Engineer: The target is tail completion protein gp17 from Pigmentiphaga litoralis, possibly just one domain of it.

Target sequence: MTIEKDILTTLTAGLGAFVGDRVFVDGAPAGTQTPYVVFTQVGGATFGFLESKAPDKKNGRFQVNAWADTRLAVAPIGRLIEDVLVESPALRATVLTGVSSANNDGVDLHGTQQDFSIWFAS

Starting nanobody (VHH) sequence: QVQLVESGGGLVQPGGSLRLSCVDSRSSSDPSITNWYRQAPGKERELVAALSHGGLTNYADSVKGRFTISRDNAKNTVYLQMRDLKPEDTAVYYCNLILFSSSGGSPWGQGTQVTVSS

Predicted complex (target, then binder):
Amino acid sequence: MTIEKDILTTLTAGLGAFVGDRVFVDGAPAGTQTPYVVFTQVGGATFGFLESKAPDKKNGRFQVNAWADTRLAVAPIGRLIEDVLVESPALRATVLTGVSSANNDGVDLHGTQQDFSIWFAS
Amino acid sequence: QVQLVESGGGLVQPGGSLRLSCVDSRSSSDPSITNWYRQAPGKERELVAALSHGGLTNYADSVKGRFTISRDNAKNTVYLQMRDLKPEDTAVYYCNLILFSSSGGSPWGQGTQVTVSS
């Protein structure tokens, strides 16, 4: 089980009533119906030295975006993402940034962006 | 333990109204989603309406504009107000709670029967 699958499962379970199965790693397919959620690893994961053992856990910085047709539609989804990830017993994500607005270049979509720290087994 | 009790179903004529109630016996304000599902005979349960603790709502396309989900926090009750009822709305209606701090929803209850018949 990869950390991406765990995040996908957690977000889908928590957000499914609002976004269906439209939760994506790294990017959504062209033409994806709004609202939808995308997450990607943007940093983190400090390796230990190889001479003794691999680290038992890694840290990843994950950026999570929600996209919708209006600011009023997307803002509450962004807040729900935080609650889903922070409250998850499997992830216990730590918030690294506040929820902020995001824009999608060349498309009239409104987005949220928030970064999380998540520890996972290597 | 989460205990949800559905009520408010009955027999109505097409075009009629009913208000379903979902009573949540817990007193926690933990982040959650309350969902209403329905299941017609021989069909899978389908999501009808959802309400997050922060007030976000969503509805199945088949009920948009006719059904309204709401919450009365003082009574720990979530309502499904159904208007302009149609024969295809006939089903057993269930409420279900998803707590983000646990890995599952509430157990399914017995539901409340809604029958729309002329």

Analyst: All structures and outcomes here are computed, not measured, with each effect judged by comparing how the predicted interfaces score.

Engineer: Numbering sequentially along each chain, what does Gly104Leu/Gly105Pro do in the nanobody's CDR3?

Analyst: The pair is predicted to be advantageous and becomes the incumbent. Neither position holds a steady target contact before or after, although binder Ser52 now packs against target Leu80. Replacing two flexible glycines may restrain the loop, but that is an inference, and this variant does not separate the mutations.

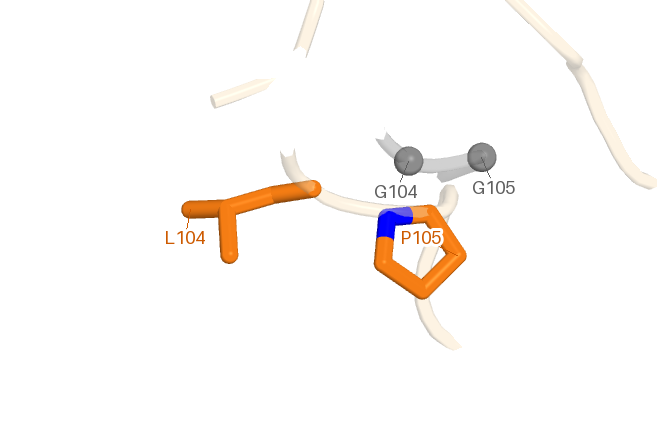
Gly104Leu/Gly105Pro, with no target residue near enough to draw; close-ups show old side chains in gray, new ones in orange and target residues in blue. Each close-up shows one of several predicted models, with close polar atoms joined by dashes; the text follows the consensus of the predictions, so the two can differ.

Engineer: What about Phe100Gly, also in CDR3?

Analyst: It is far inferior by the score. In the incumbent, the Phe100 ring lies against target Gly14, Leu80, Asp83, Val84 and Glu87, all in helices. With glycine there, no reliable binding pose is predicted. The ring probably serves as an anchor by covering the greasy surface of Leu80 and Val84.

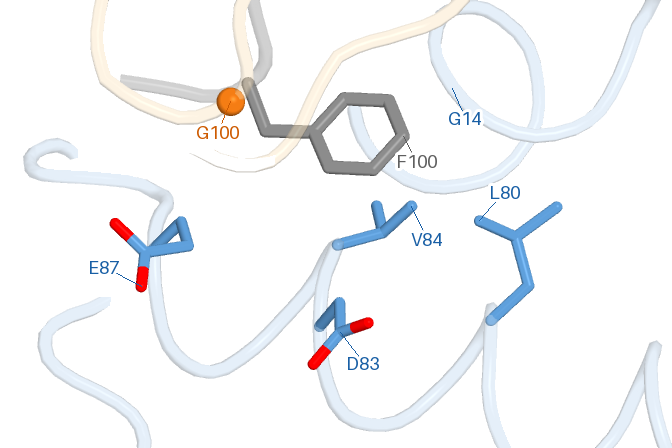
Phe100Gly laid onto the earlier design's pose, with target Gly14, Leu80, Asp83, Val84 and Glu87.

Engineer: How does Leu56Met/Phe100Leu fare?

Analyst: The prediction is severely damaging, and the nanobody cannot be placed with confidence. Leu56 in CDR2 had rested on target Phe18 and Pro76. Both replacements are hydrophobic, but methionine is more flexible and leucine lacks the broad ring, so either could spoil the fit.

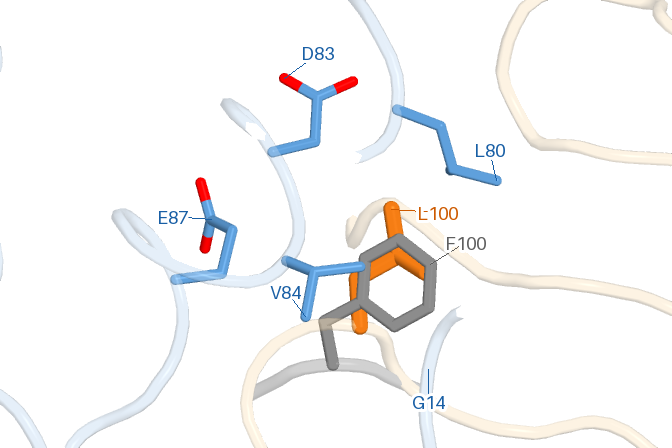
Phe100Leu laid onto the earlier design's pose, beside target Gly14, Leu80, Asp83, Val84 and Glu87.

Engineer: And Ile98Val in CDR3?

Analyst: That is predicted to be tolerated, with no real gain, so the incumbent stays. Either side chain only grazes target Ala13, which suggests that the lost methylene does little at the interface.

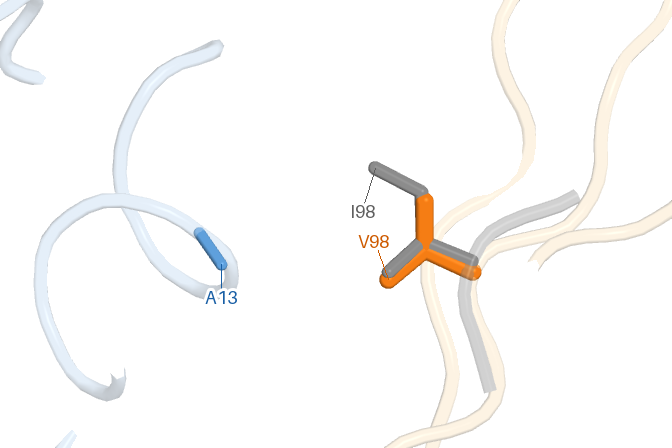
Ile98Val next to target Ala13.

Engineer: What happens with Leu51Tyr in CDR2?

Analyst: By the score, it is greatly inferior. Leu51 makes only glancing contact with target Phe18, yet the tyrosine variant has no dependable pose. The contacts do not explain this. Perhaps the larger ring disturbs the nanobody's own packing, and with it the neighbors Ala50 and Ser52, which both meet Phe18.

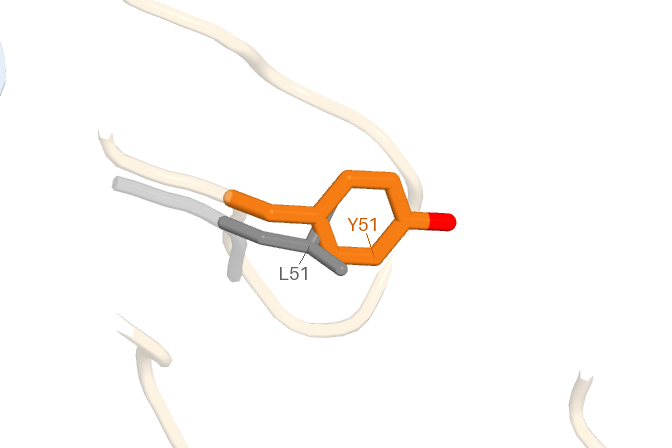
Leu51Tyr, with no target residue close enough to be drawn.

Engineer: Staying in CDR2, what does Gly54Arg do?

Analyst: This variant is superior by the score and takes over as the incumbent. The glycine had no lasting contact, whereas arginine packs against target Arg79 and forms a salt bridge with target Asp83. Its long side chain reaches an acidic partner, which plausibly outweighs any cost of approaching another positive charge.

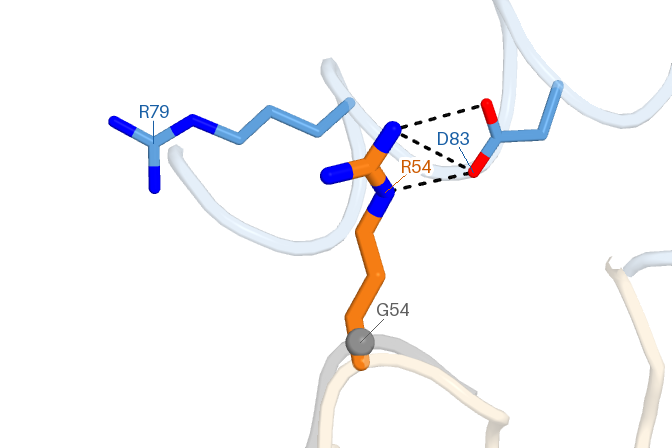
Gly54Arg with target Arg79 and Asp83.

Engineer: How about Pro31Ile/Phe100Gly?

Analyst: It is predicted to be highly damaging, with no trustworthy pose. Pro31 in CDR1 had packed against target Glu87, and Phe100 across the patch around Leu80 and Val84. Phe100Gly was already very costly alone, so this says little about Ile31, except that neither it nor Arg54 makes up for the missing ring.

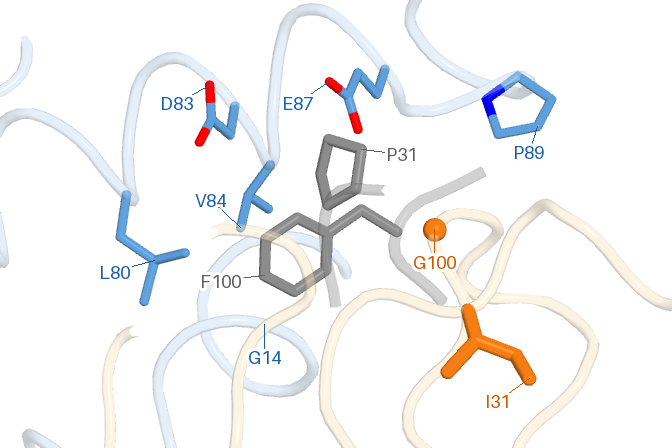
Pro31Ile/Phe100Gly with target Gly14, Leu80, Asp83, Val84, Glu87 and Pro89.

Engineer: What is the outcome for Arg54Gly/Ser101Arg?

Analyst: It falls far below the incumbent by the score. Ser101 in CDR3 only brushed target Glu87 and Pro89, and Arg101 gains a salt bridge with Glu87. Meanwhile, position 54 gives up its packing on Arg79 and its bridge to Asp83. The loss of Arg54 likely accounts for some of the drop, and Arg101 may have its own cost. One salt bridge need not substitute for another.

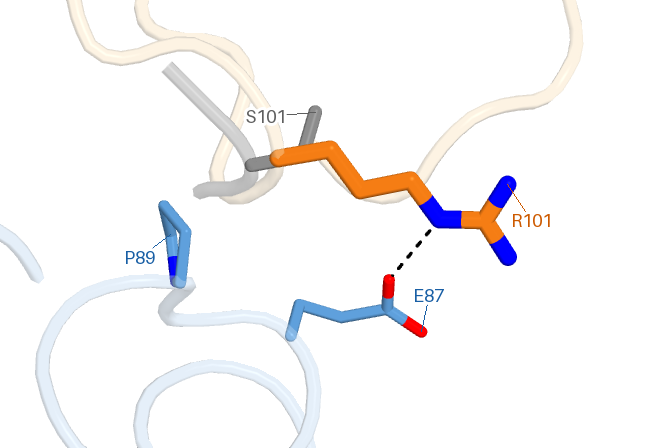
Ser101Arg beside target Glu87 and Pro89.

Engineer: What does Phe100Leu do by itself?

Analyst: It is predicted to be damaging, so the incumbent stands. Leucine still packs against target Asp83, Val84 and Glu87 but no longer reaches Gly14 or Leu80. Hydrophobicity alone seems insufficient, since spanning the patch takes the ring's size and shape. The penalty is milder than for Leu56Met/Phe100Leu, but that variant also lacked Arg54, so the difference cannot be pinned on Met56.

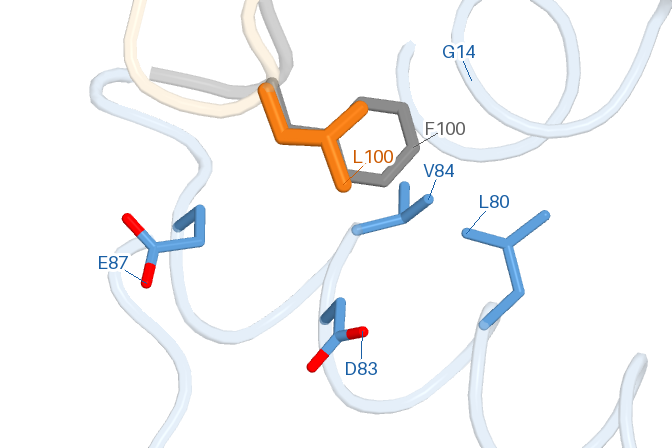
Phe100Leu among target Gly14, Leu80, Asp83, Val84 and Glu87.

Engineer: And Asn35Tyr in CDR1?

Analyst: A heavily damaging effect is predicted. Asn35 just skims target Ala17, and with tyrosine the placement of the nanobody becomes uncertain. There may be no room for a ring between the binder and that helix, so a light contact does not necessarily mean spare space.

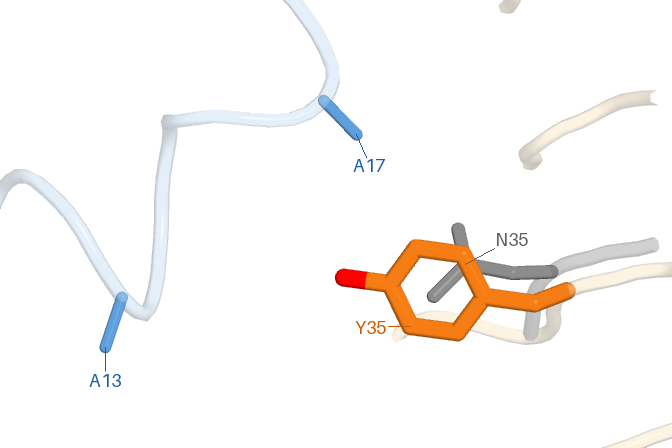
Asn35Tyr near target Ala13 and Ala17.

Engineer: How does Leu56Val/Thr57Phe compare, in CDR2?

Analyst: It is much inferior by the score. Val56 keeps leucine's contacts with target Phe18 and Pro76 and adds Ile77 and Leu80, while position 57 hardly meets Phe18 as either residue. The contacts do not account for the drop. Valine's branching near the backbone or phenylalanine's bulk might strain the loop, but the two effects cannot be told apart.

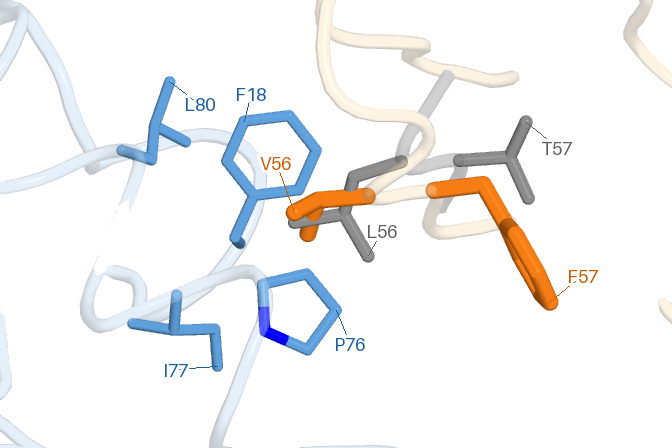
Leu56Val/Thr57Phe with target Phe18, Pro76, Ile77 and Leu80.

Engineer: What comes of Arg54Tyr/Phe100Asn?

Analyst: The combination is predicted to be very damaging and yields no convincing pose. Tyrosine has no charge to pair with target Asp83, and the small, polar asparagine is a poor chemical match for Leu80 and Val84. This fits the other losses at position 100, though both sites change at once.

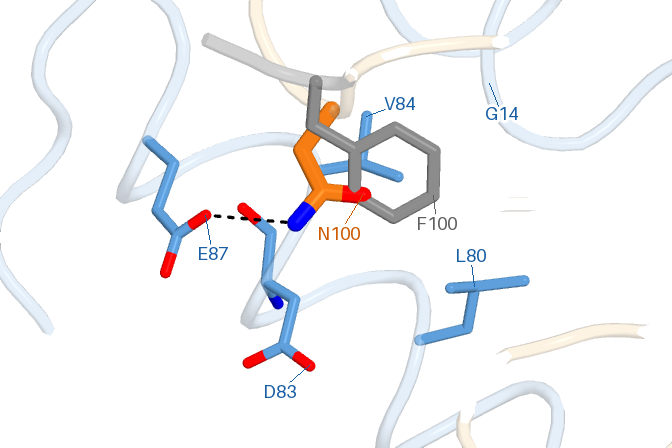
Phe100Asn with target Gly14, Leu80, Asp83, Val84 and Glu87.

Engineer: And Arg54Lys/Ser101Trp?

Analyst: This pair is far inferior by the score, and its pose is unreliable. Lysine keeps the positive charge but lacks the flat guanidinium group with which Arg54 engaged target Asp83. Tryptophan adds great bulk where serine lightly touched Glu87 and Pro89. Both variants that enlarge position 101 also remove Arg54, so neither position can take the blame alone.

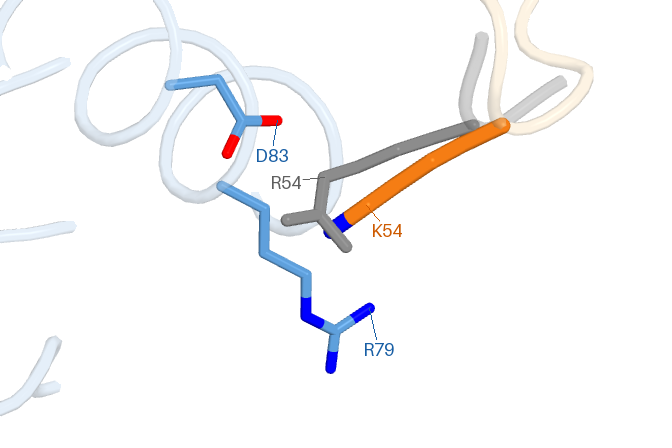
Arg54Lys laid onto the earlier design's pose, with target Arg79 and Asp83.

Engineer: What does Ile33Val do in CDR1?

Analyst: It is predicted to be advantageous, and this variant is the new incumbent. Isoleucine packed against target Phe18 and Leu80, while valine keeps only Phe18. A lost contact does not explain a gain, but a slightly smaller hydrophobic side chain may relieve crowding and let the surrounding residues settle.

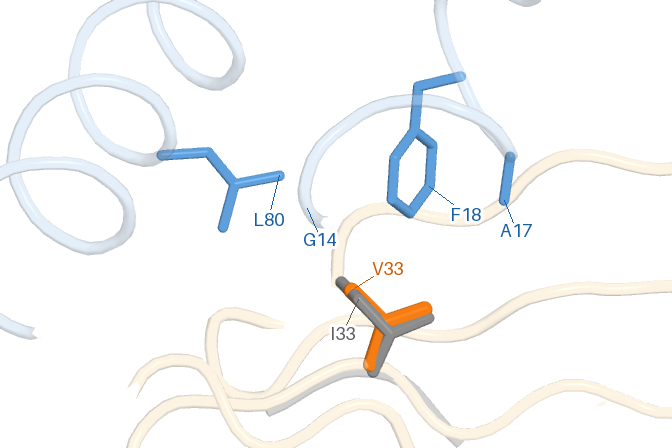
Ile33Val with target Gly14, Ala17, Phe18 and Leu80.

Engineer: What about Leu104Gly, which restores the starting residue?

Analyst: The reversal is predicted to be tolerated, and with nothing gained the incumbent keeps Leu104. Neither residue contacts the target steadily. Leucine appears dispensable here, which points to Pro105 as the likelier source of the earlier CDR3 benefit, although the design has changed since then.

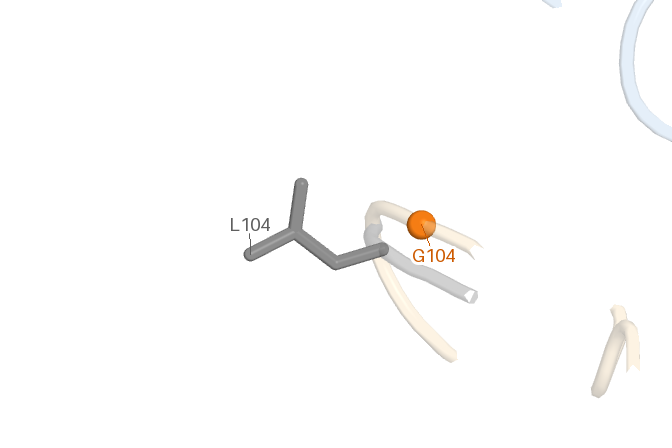
Leu104Gly, with no target residue within drawing range.

Engineer: How does Ile98Val behave in this incumbent?

Analyst: Again it is about level by the score and is not adopted. Isoleucine grazes target Ala13, and valine grazes both Ala13 and Gly14. Contacts this faint seem to count for little.

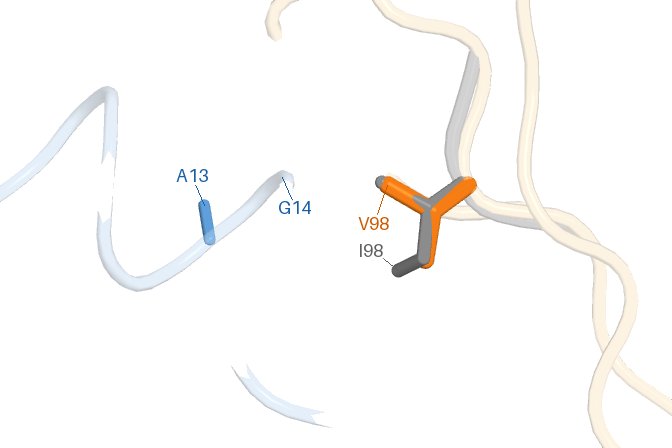
Ile98Val beside target Ala13 and Gly14.

Engineer: And Leu99Ile in CDR3?

Analyst: The swap is predicted to be neutral, leaving the incumbent in place. Although it adjoins Phe100, position 99 has no consistent target contact with either residue, and their similar size and chemistry presumably preserve the loop.

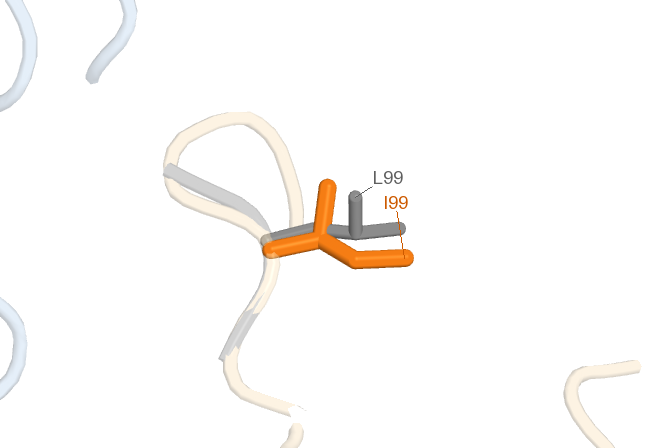
Leu99Ile, with no target residue near enough to show.

Engineer: What does Ser103Pro do in that loop?

Analyst: It is tolerated in the prediction, but brings no advantage and is not kept. Neither serine nor proline engages the target steadily. Restricting the CDR3 backbone with proline is evidently not helpful at every position.

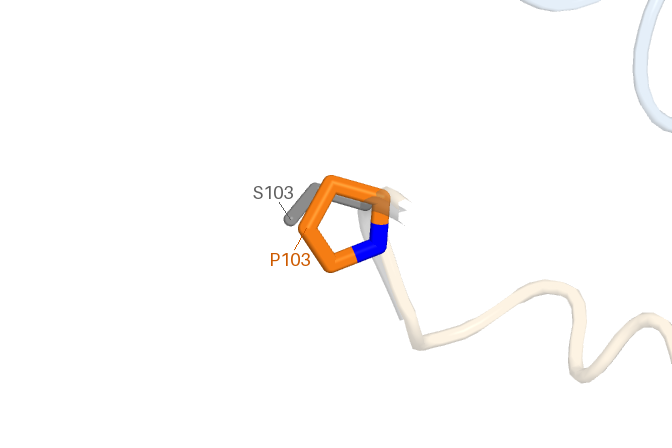
Ser103Pro, with no target residue close enough to appear.

Engineer: Which design is best overall?

Analyst: The one carrying Ile33Val/Gly54Arg/Gly104Leu/Gly105Pro. It is far superior to the start by the score, and its interface is predicted with confidence.

Final sequence: QVQLVESGGGLVQPGGSLRLSCVDSRSSSDPSVTNWYRQAPGKERELVAALSHRGLTNYADSVKGRFTISRDNAKNTVYLQMRDLKPEDTAVYYCNLILFSSSLPSPWGQGTQVTVSS

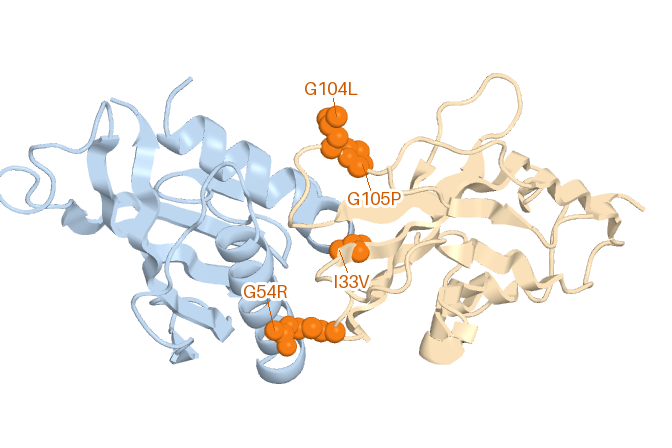
The whole final complex, with the target in pale blue, the binder in pale orange and the side chains that differ from the start as orange spheres.

Engineer: So what does this target want from a binder?

Analyst: The predictions favor close hydrophobic packing on its helices, supported by a few polar contacts. Binder position 100 does best with phenylalanine, which spans target Gly14, Leu80, Asp83, Val84 and Glu87. Every variant with a smaller residue there fares worse.

Target Phe18 is the other focus, surrounded by binder Val33, Ala50, Ser52, Leu56 and Asn58. Compact side chains appear to suit it, with valine preferred to isoleucine at 33. Leu56 also covers target Pro76, framework Leu47 rests on target Ala17, and Asn58 donates a hydrogen bond to the Ala17 backbone.

Target Asp83 is the main polar partner, taking a hydrogen bond from binder His53 and a salt bridge from Arg54, which is favored despite the nearby positive charge of target Arg79. Binder Pro31 packs against target Glu87. In CDR3, Pro105 is probably worth keeping, while the mutations tried at 98, 99 and 103 and the reversal at 104 make little difference.

The predictions argue against shrinking Phe100, giving up Arg54, or putting tyrosine at 35 or 51. The paired mutations at 56 and 57 and the large residues at 101 also warrant caution, though their individual effects are unresolved. Above all, the predictions favor fit over added contact: an extra salt bridge or wider packing can accompany a large loss, while trimming a side chain can help.